Mutational analysis of an antibody Fv against peptidyl-prolyl cis-trans isomerase C

The target was peptidyl-prolyl cis-trans isomerase C: MSTIAASHILVEQKFEAEDLLKKLGEGESFADLAKKFSKCPSGQNGGQLGEFGKGQMVLPFEQAAFGLDVDQVSEPVQTQFGYHLILRTK

The starting heavy and light chains, each numbered sequentially, were: VH: EVQLVQSGAEVKKPGSSVKVSCKASGGSFRSYVISWVRQAPGQGLEWMGGIYLIFGMANYAQKFQGRVTITADESTSTAYMELSSLRSEDTAVYYCARELGGDDNGIESWGQGTLVTVSS VL: NFMLTQPHSVSESPGKTVTISCTRSSGSIGSNPVYWYQQRPGSAPTTVIYRNDERPSGVPDRFSGSIDSSSNSASLTISGLKTEDEADYYCQSQDDIDFGPVFGGGTKLTVL

Computed backbone of the complex, before any changes:
Amino acid sequence: MSTIAASHILVEQKFEAEDLLKKLGEGESFADLAKKFSKCPSGQNGGQLGEFGKGQMVLPFEQAAFGLDVDQVSEPVQTQFGYHLILRTK
Amino acid sequence: EVQLVQSGAEVKKPGSSVKVSCKASGGSFRSYVISWVRQAPGQGLEWMGGIYLIFGMANYAQKFQGRVTITADESTSTAYMELSSLRSEDTAVYYCARELGGDDNGIESWGQGTLVTVSS
Amino acid sequence: NFMLTQPHSVSESPGKTVTISCTRSSGSIGSNPVYWYQQRPGSAPTTVIYRNDERPSGVPDRFSGSIDSSSNSASLTISGLKTEDEADYYCQSQDDIDFGPVFGGGTKLTVL
């Protein structure tokens, strides 16, 4: 069973996620943005979620995360919790 | 296999709150999605909400938004559902359930159920 | 949001075959996997079908599930019916908006 590791930033609105993508493209740290802006408790730890396999995440998040290359950041991913930016780390 | 053991039956007065616990064993608690489903006497199953432990975040059915709070304690592998402003129509058996997660939100394991009786 | 409609009750004799339908009111039944639960009187539900047609370990192969896109429904079929199969049966799918479980209204199966 394969696992990956990822970090994420959760925001309420899509435009907030898009603004954060712009900041990432300008060189800001994913971890720092997670600490500052993420609505998920994981934000306090730079957005880190650790390792997970399939069947452990809400479906849209899982599909996006497993589709990323290592060090790639996703487009905004909507879940019932809001909009996520996902960074695959392993 | 994941096993879910719930707290015992409760008798409550209208206007009060109830908090039901659900202790999980047999796997990695952090990876679970725990849902709460209730069943009034003679009625069907009604989803109330659930918690994605890996996020530490809960999602609620519209009907219960504002009255239900779902939490978890990773150190004790226990999820909780608290329902406030109880009314007689809240009398039901409350189940916790572990969803499979991912592209599969079917339920793998059910707790034994907790009867909550709301009577004046 | 959609509803899953099941017949209120079905009955059949031991040894025969029964089919319980689960019709989705809007959107496609095929958009999300369908699950089936058995609930005997006084007991918690148990899962008898995953993902449309898969059986968990320990569920007899006389239980089967299927999807019919033309009628926009899922079905639970129980062949070789036994008195122990007398129970309430619920179908379940996933809401397209909040991703929570959506249950059918339940079907009481009587084995005569």

All structures and effects on binding described here were predicted by computation, and none was measured in the laboratory.

Round 1. Engineered into the starting design, the mutations heavy Ala58 to Val and heavy Gly101 to Ser were predicted to loosen binding. Heavy residue 58 only brushed target Phe81 in either form, while heavy residue 101 stayed near target Gly55 and lost a marginal contact with target Met57. These small differences did not explain the decline. The starting sequence remained the working design.

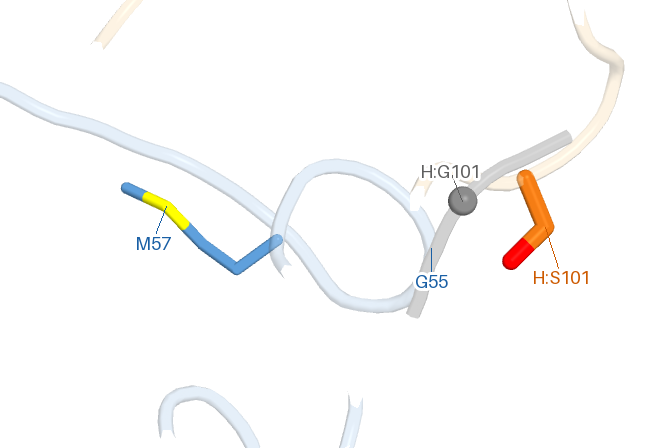
Heavy Gly101 to Ser beside target Gly55 and Met57, with the old side chain in gray, the new in orange and target residues in blue. Each close-up shows one of several predicted models, with close polar atoms joined by dashes; only those that persist from model to model count as bonds in the text.

Round 2. Mutating heavy Leu100 to Asn and heavy Gly102 to Phe made the antibody bind worse in the prediction. The glycine's backbone hydrogen bond with target Met57 gave way to glancing contacts along target Gly55 to Val58, suggesting that the ring fitted poorly against this loop. Heavy Asn100 made no lasting contact, and heavy Ser31 stopped packing against target Gln56. Both mutations were discarded.

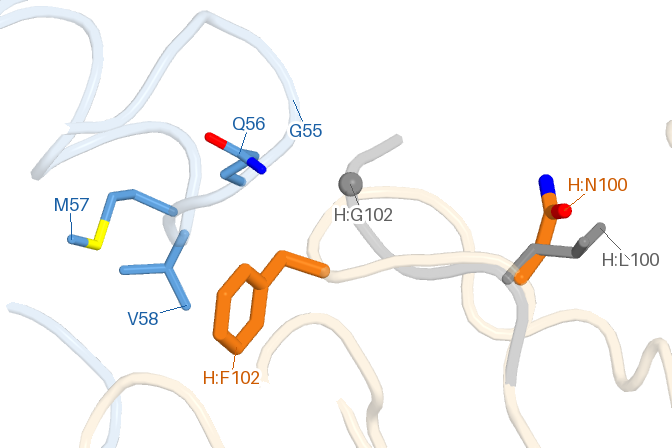
Heavy Gly102 to Phe and Leu100 to Asn with target Gly55, Gln56, Met57 and Val58, the old binder overlaid on the new pose.

Round 3. With heavy Phe55 to Trp and heavy Met57 to Ile, predicted binding fell far below that of the working design. The phenylalanine had occupied a largely hydrophobic pocket formed by target His8, Cys40, Leu49, Met57, Phe61, Phe81 and His84. Tryptophan added target Val58 and Thr79 but lost Cys40, while the shorter isoleucine no longer reached target Leu10 or Pro41. Either crowding or lost reach may have been responsible, and neither mutation was kept.

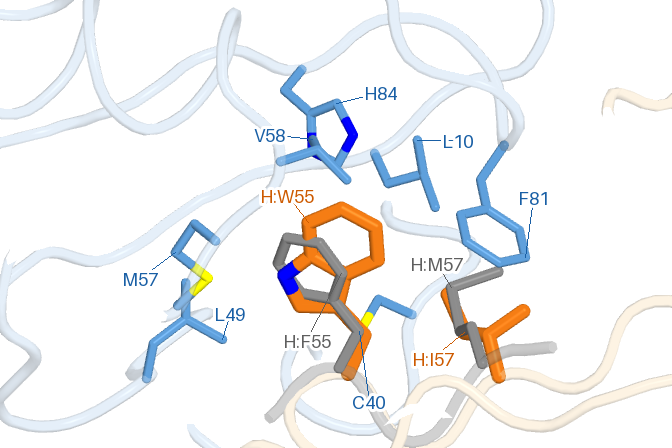
Heavy Phe55 to Trp and Met57 to Ile among target Leu10, Cys40, Leu49, Met57, Val58, Phe81 and His84.

Round 4. Introduced together, heavy Gly56 to Tyr, Met57 to Tyr and Asn59 to Met weakened modelled binding. Heavy Tyr56 settled against target Pro41, and heavy Asp103 gained contacts with target Val58 and Leu59. However, heavy residue 57 lost target Cys40 and Pro41, and heavy residue 59 lost target Gln80. The losses apparently outweighed the gains, and the variant was dropped.

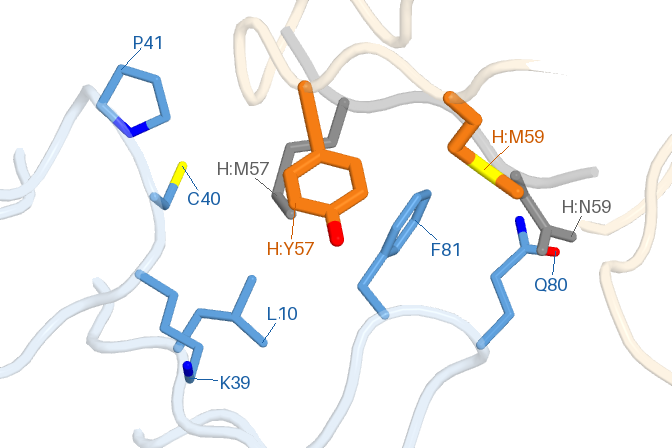
Heavy Met57 to Tyr and Asn59 to Met with target Leu10, Lys39, Cys40, Pro41, Gln80 and Phe81.

Round 5. Changing heavy Ile54 to Phe made little difference to predicted binding. The ring retained the isoleucine's hydrophobic contacts with target Phe52 and Met57 and added Leu49. This gain may have been offset as heavy Phe55 lost target Met57 and heavy Asn59 lost target Gln80. Isoleucine was retained.

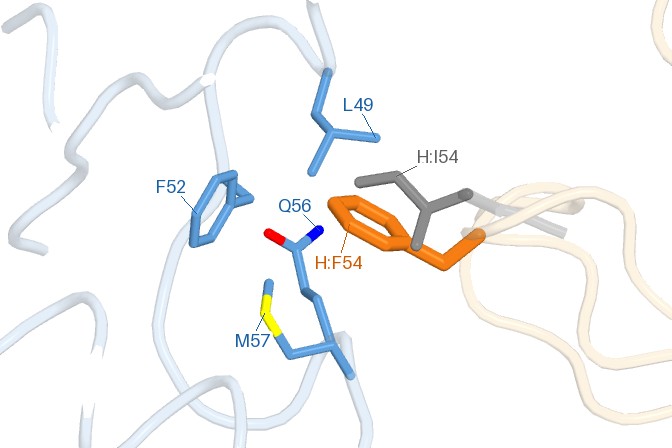
Heavy Ile54 to Phe with target Leu49, Phe52, Gln56 and Met57.

Round 6. With heavy Ser31 to Gly, computed binding stayed level with that of the working design. Serine had rested against target Gln56, which glycine only grazed, so that contact probably contributed little. The mutation was not adopted.

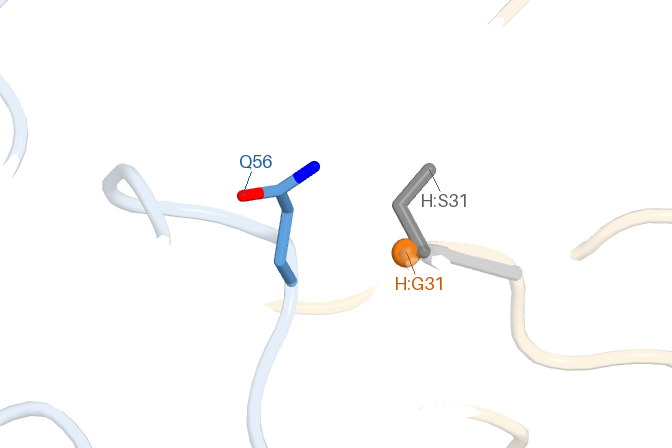
Heavy Ser31 to Gly beside target Gln56.

Round 7. Built into the working design, heavy Ser31 to Arg, heavy Gly56 to Asp and light Gln94 to Ser preserved predicted binding. The arginine formed hydrogen bonds with target Gln56 and the target Glu51 backbone, and heavy Ile54 gained target Leu49. Heavy residue 56 still skimmed target Pro41, and light residue 94 remained without a stable contact. The new bonds may only have repaid the cost of ordering a flexible side chain. The working design was unchanged.

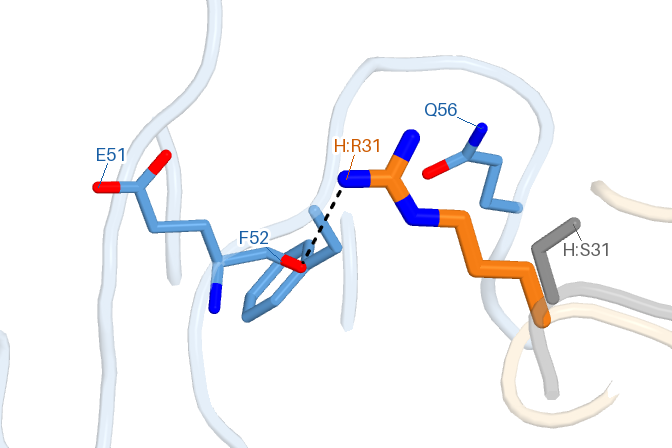
Heavy Ser31 to Arg with target Glu51, Phe52 and Gln56.

Round 8. Mutating heavy Phe55 to Asn and heavy Gly102 to Thr made predicted binding far worse. The antibody could not be placed reliably, so its new contacts were unknown. A small polar amide would plausibly fill the hydrophobic pocket poorly, although the threonine's effect could not be separated. The pair was rejected.

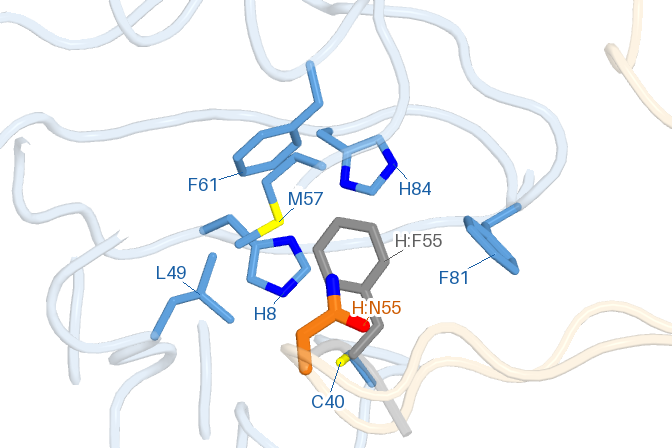
Heavy Phe55 to Asn with target His8, Cys40, Leu49, Met57, Phe61, Phe81 and His84.

Round 9. With heavy Gly101 to Asp and heavy Gly102 to Val, modelled binding was essentially flat. Valine exchanged the glycine's backbone hydrogen bond for packing against target Gln56, Met57 and Val58, while the aspartate found no steady partner. Heavy Asp103 gained a hydrogen bond to the target Leu59 backbone, so new contacts may have compensated for the lost bond. Neither mutation was carried forward.

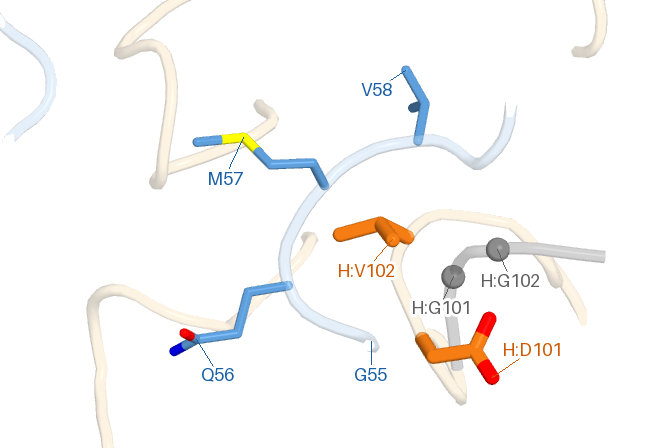
Heavy Gly102 to Val and Gly101 to Asp with target Gly55, Gln56, Met57 and Val58, the old binder overlaid on the new pose.

Round 10. Engineered in together, heavy Met57 to Phe, Asn59 to Glu and Gly101 to Asn were predicted to loosen binding greatly. No dependable pose emerged, leaving the cause uncertain. Heavy Met57 had lain against target Leu10, Cys40, Pro41 and Phe81, a surface that a rigid ring might follow less well than a flexible chain. The variant was set aside.

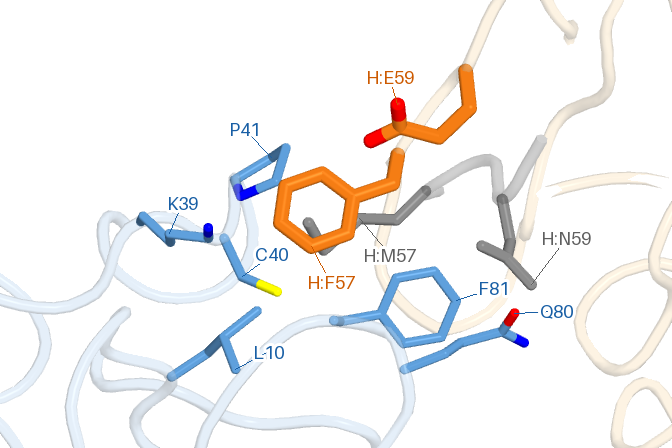
Heavy Met57 to Phe and Asn59 to Glu with target Leu10, Lys39, Cys40, Pro41, Gln80 and Phe81.

Round 11. Changing heavy Gly56 to Asn and light Asp98 to Thr made the antibody bind better in the prediction. Before and after, heavy residue 56 only brushed target Pro41, as light residue 98 did target Gln80. The contacts therefore neither explained the gain nor assigned it to one mutation. Both entered the working design.

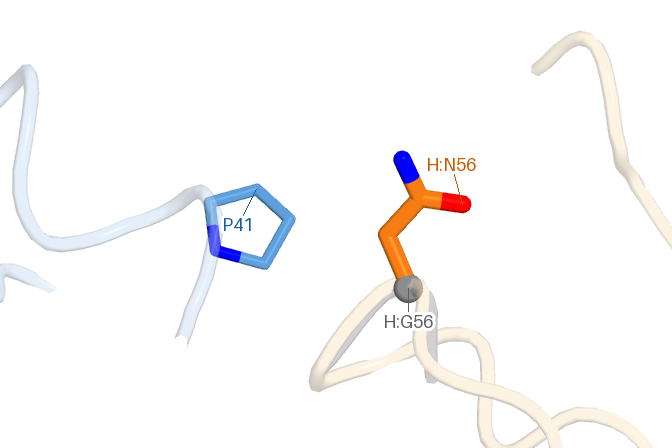
Heavy Gly56 to Asn beside target Pro41.

Round 12. With heavy Arg30 to Tyr, Ser31 to His and Phe55 to Arg, predicted binding dropped steeply. No trustworthy pose was obtained. Placing a charge in the hydrophobic pocket was a likely penalty, but the mutations also removed heavy Arg30, which had donated hydrogen bonds to the backbone of target Leu49 and Glu51. None was kept.

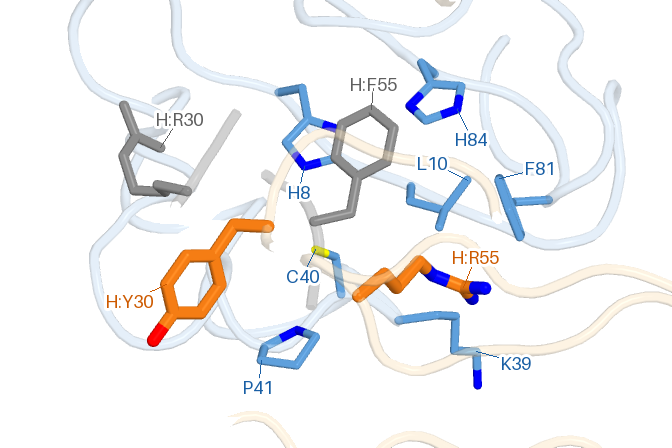
Heavy Phe55 to Arg and Arg30 to Tyr with target His8, Leu10, Lys39, Cys40, Pro41, Phe81 and His84.

Round 13. Introduced into the working design, heavy Ser31 to Asn, heavy Gly102 to Trp and light Thr98 to Trp greatly weakened computed binding. Heavy Asn31 still met target Gln56, and light Trp98 engaged target Pro60 and Gln80. Heavy Trp102 covered target Gln56 to Val58 and bonded to the Gln56 backbone, but forfeited the glycine's backbone hydrogen bonds, which by then involved target Gly55, Met57 and Leu59. Heavy Tyr52 also lost target Val58, and light Phe99 lost target Gln80. The bulky rings may have displaced better contacts than they supplied, and the variant was discarded.

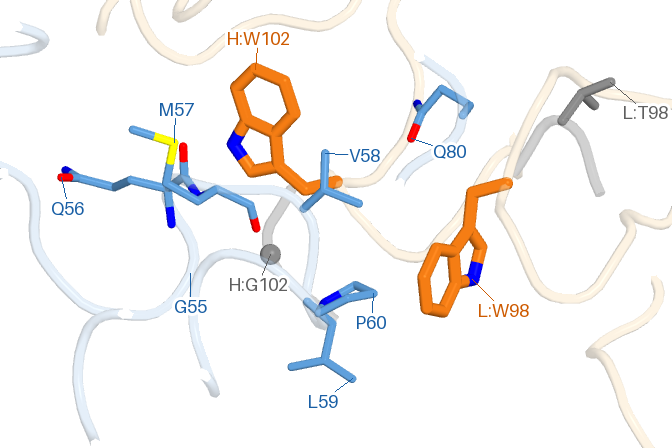
Heavy Gly102 to Trp and light Thr98 to Trp with target Gly55 through Pro60 and Gln80.

Round 14. Mutating heavy Asp103 to Asn improved predicted binding. The aspartate had packed against target Leu59 and, in the starting design, lay close to the similarly charged target Glu62. Asparagine kept the Leu59 contact, added target Gly55 and formed a hydrogen bond with Glu62. An amide of nearly the same shape thus appeared to turn repulsion into attraction. The mutation was adopted.

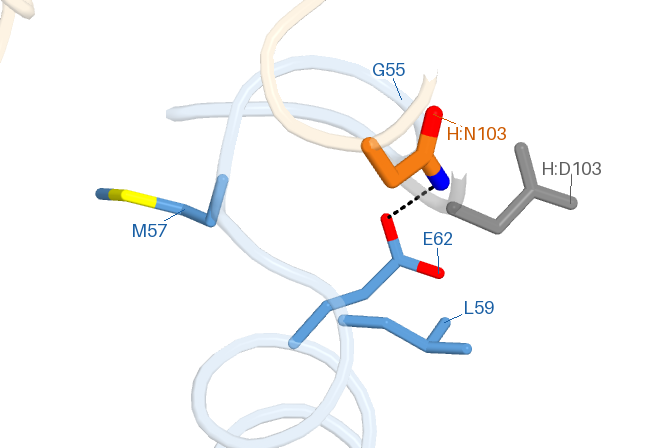
Heavy Asp103 to Asn with target Gly55, Met57, Leu59 and Glu62.

Round 15. With heavy Ser31 to Leu, light Phe99 to Tyr and light Pro101 to Leu, modelled binding rose above that of the working design. Heavy Leu31 packed against target Gln56, which the serine by then only grazed, and heavy Phe55 regained target Cys40. Light residue 99 stayed against target Gln80, while light residue 101 had no persistent contact in either form. Closer packing may have helped, although no mutation was isolated. All three were carried forward.

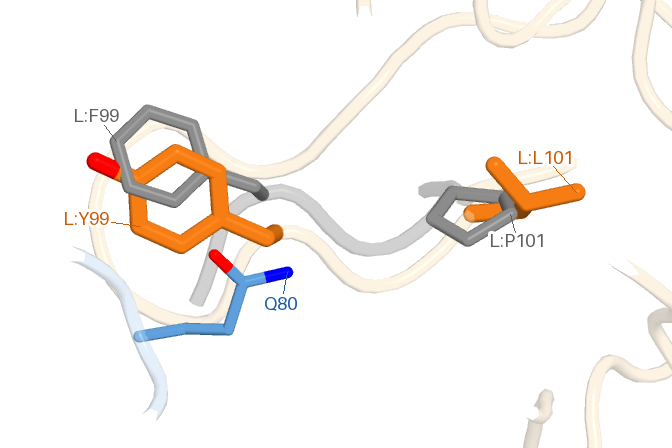
Light Phe99 to Tyr and Pro101 to Leu with target Gln80.

Round 16. Built into the working design, heavy Arg30 to Lys and heavy Met57 to Val were predicted to loosen binding sharply. Lysine kept the hydrogen bond to the target Leu49 backbone but not that to Glu51. Valine retained target Phe81 while losing Leu10, Cys40 and Pro41, and heavy Ile54 lost target Phe52. Both replacements seemed unable to span their predecessors' partners, and both were rejected.

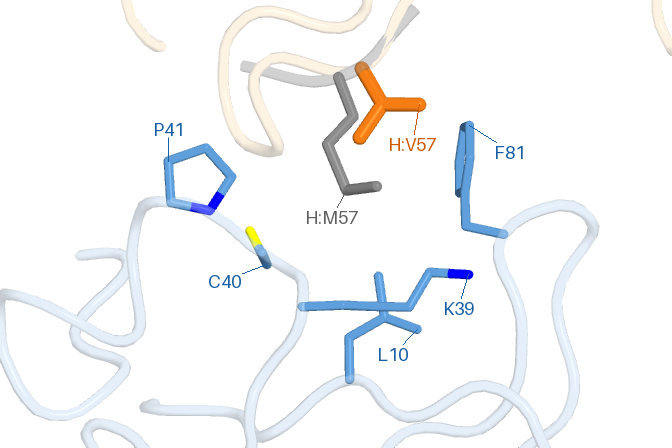
Heavy Met57 to Val with target Leu10, Lys39, Cys40, Pro41 and Phe81.

Round 17. Changing heavy Ile54 to Arg made predicted binding far worse. The new arginine kept target Met57, lost target Phe52 and bonded to the backbone of target Leu49 and Glu51, while heavy Arg30 lost those same bonds. Heavy Tyr52 also lost its hydrogen bond to target Gln80. The mutation apparently sacrificed hydrophobic packing to compete for partners already satisfied, and it was not kept.

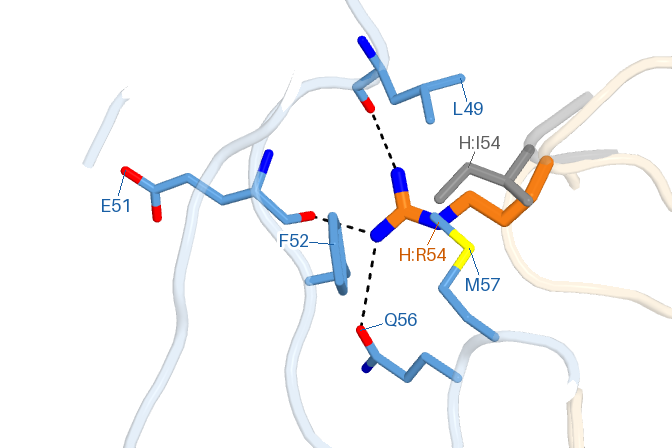
Heavy Ile54 to Arg with target Leu49, Glu51, Phe52, Gln56 and Met57.

Round 18. With heavy Ile54 to Trp, light Thr98 to Asp and light Tyr99 to Phe, computed binding fell far below that of the working design. Tryptophan kept target Met57 but exchanged Phe52 for Val58, perhaps being too large for the isoleucine's site. Light residue 98 lost its faint contact with target Gln80, which light residue 99 still held. Both light mutations reversed parts of earlier favorable rounds, so tryptophan could not be blamed alone. The variant was dropped.

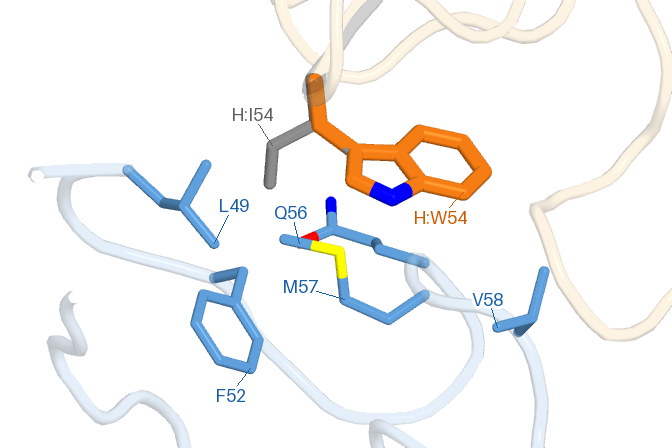
Heavy Ile54 to Trp with target Leu49, Phe52, Gln56, Met57 and Val58.

The best design overall came from round 15 and carried heavy Ser31 to Leu, Gly56 to Asn and Asp103 to Asn, together with light Asp98 to Thr, Phe99 to Tyr and Pro101 to Leu. It was predicted to bind far better than the starting antibody, with a confidently modelled interface.

Its sequences were: VH: EVQLVQSGAEVKKPGSSVKVSCKASGGSFRLYVISWVRQAPGQGLEWMGGIYLIFNMANYAQKFQGRVTITADESTSTAYMELSSLRSEDTAVYYCARELGGNDNGIESWGQGTLVTVSS VL: NFMLTQPHSVSESPGKTVTISCTRSSGSIGSNPVYWYQQRPGSAPTTVIYRNDERPSGVPDRFSGSIDSSSNSASLTISGLKTEDEADYYCQSQDDITYGLVFGGGTKLTVL

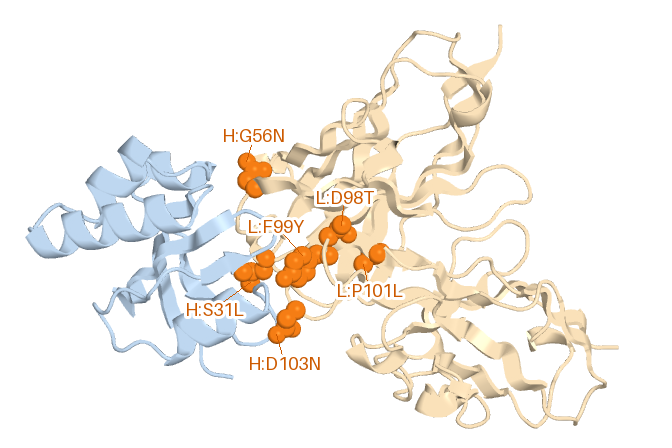
The final complex, with the target in pale blue, the binder in pale orange and side chains differing from the start as orange spheres.

Taken together, the predictions favored a hydrophobic core supplied by the second binding loop of the heavy chain. Heavy Phe55 filled the pocket around target Phe61, Phe81 and His84, and the long, flexible heavy Met57 spanned target Leu10, Cys40, Pro41 and Phe81. Every variant replacing either fared worse, although always alongside other mutations. Heavy position 54 suited isoleucine or phenylalanine, which both reached target Phe52 and Met57, while heavy Tyr52 combined aromatic packing with a hydrogen bond to target Gln80.

Around that core, the predictions favored arginine at heavy position 30 to bridge the backbone of target Leu49 and Glu51, and a compact residue at heavy position 102, where glycine served and valine was tolerated. The only gain traced to a single mutation came from a neutral amide at heavy position 103, facing target Glu62. Light position 99 held an aromatic ring against target Gln80, and heavy position 31 accepted varied side chains. The predictions argued against charged or small polar residues in the core, shorter branched or aromatic replacements for heavy Met57, an acid beside target Glu62, and large rings at heavy position 102. Added bulk or hydrogen bonds brought no predicted benefit when they displaced the contacts that already carried the interface.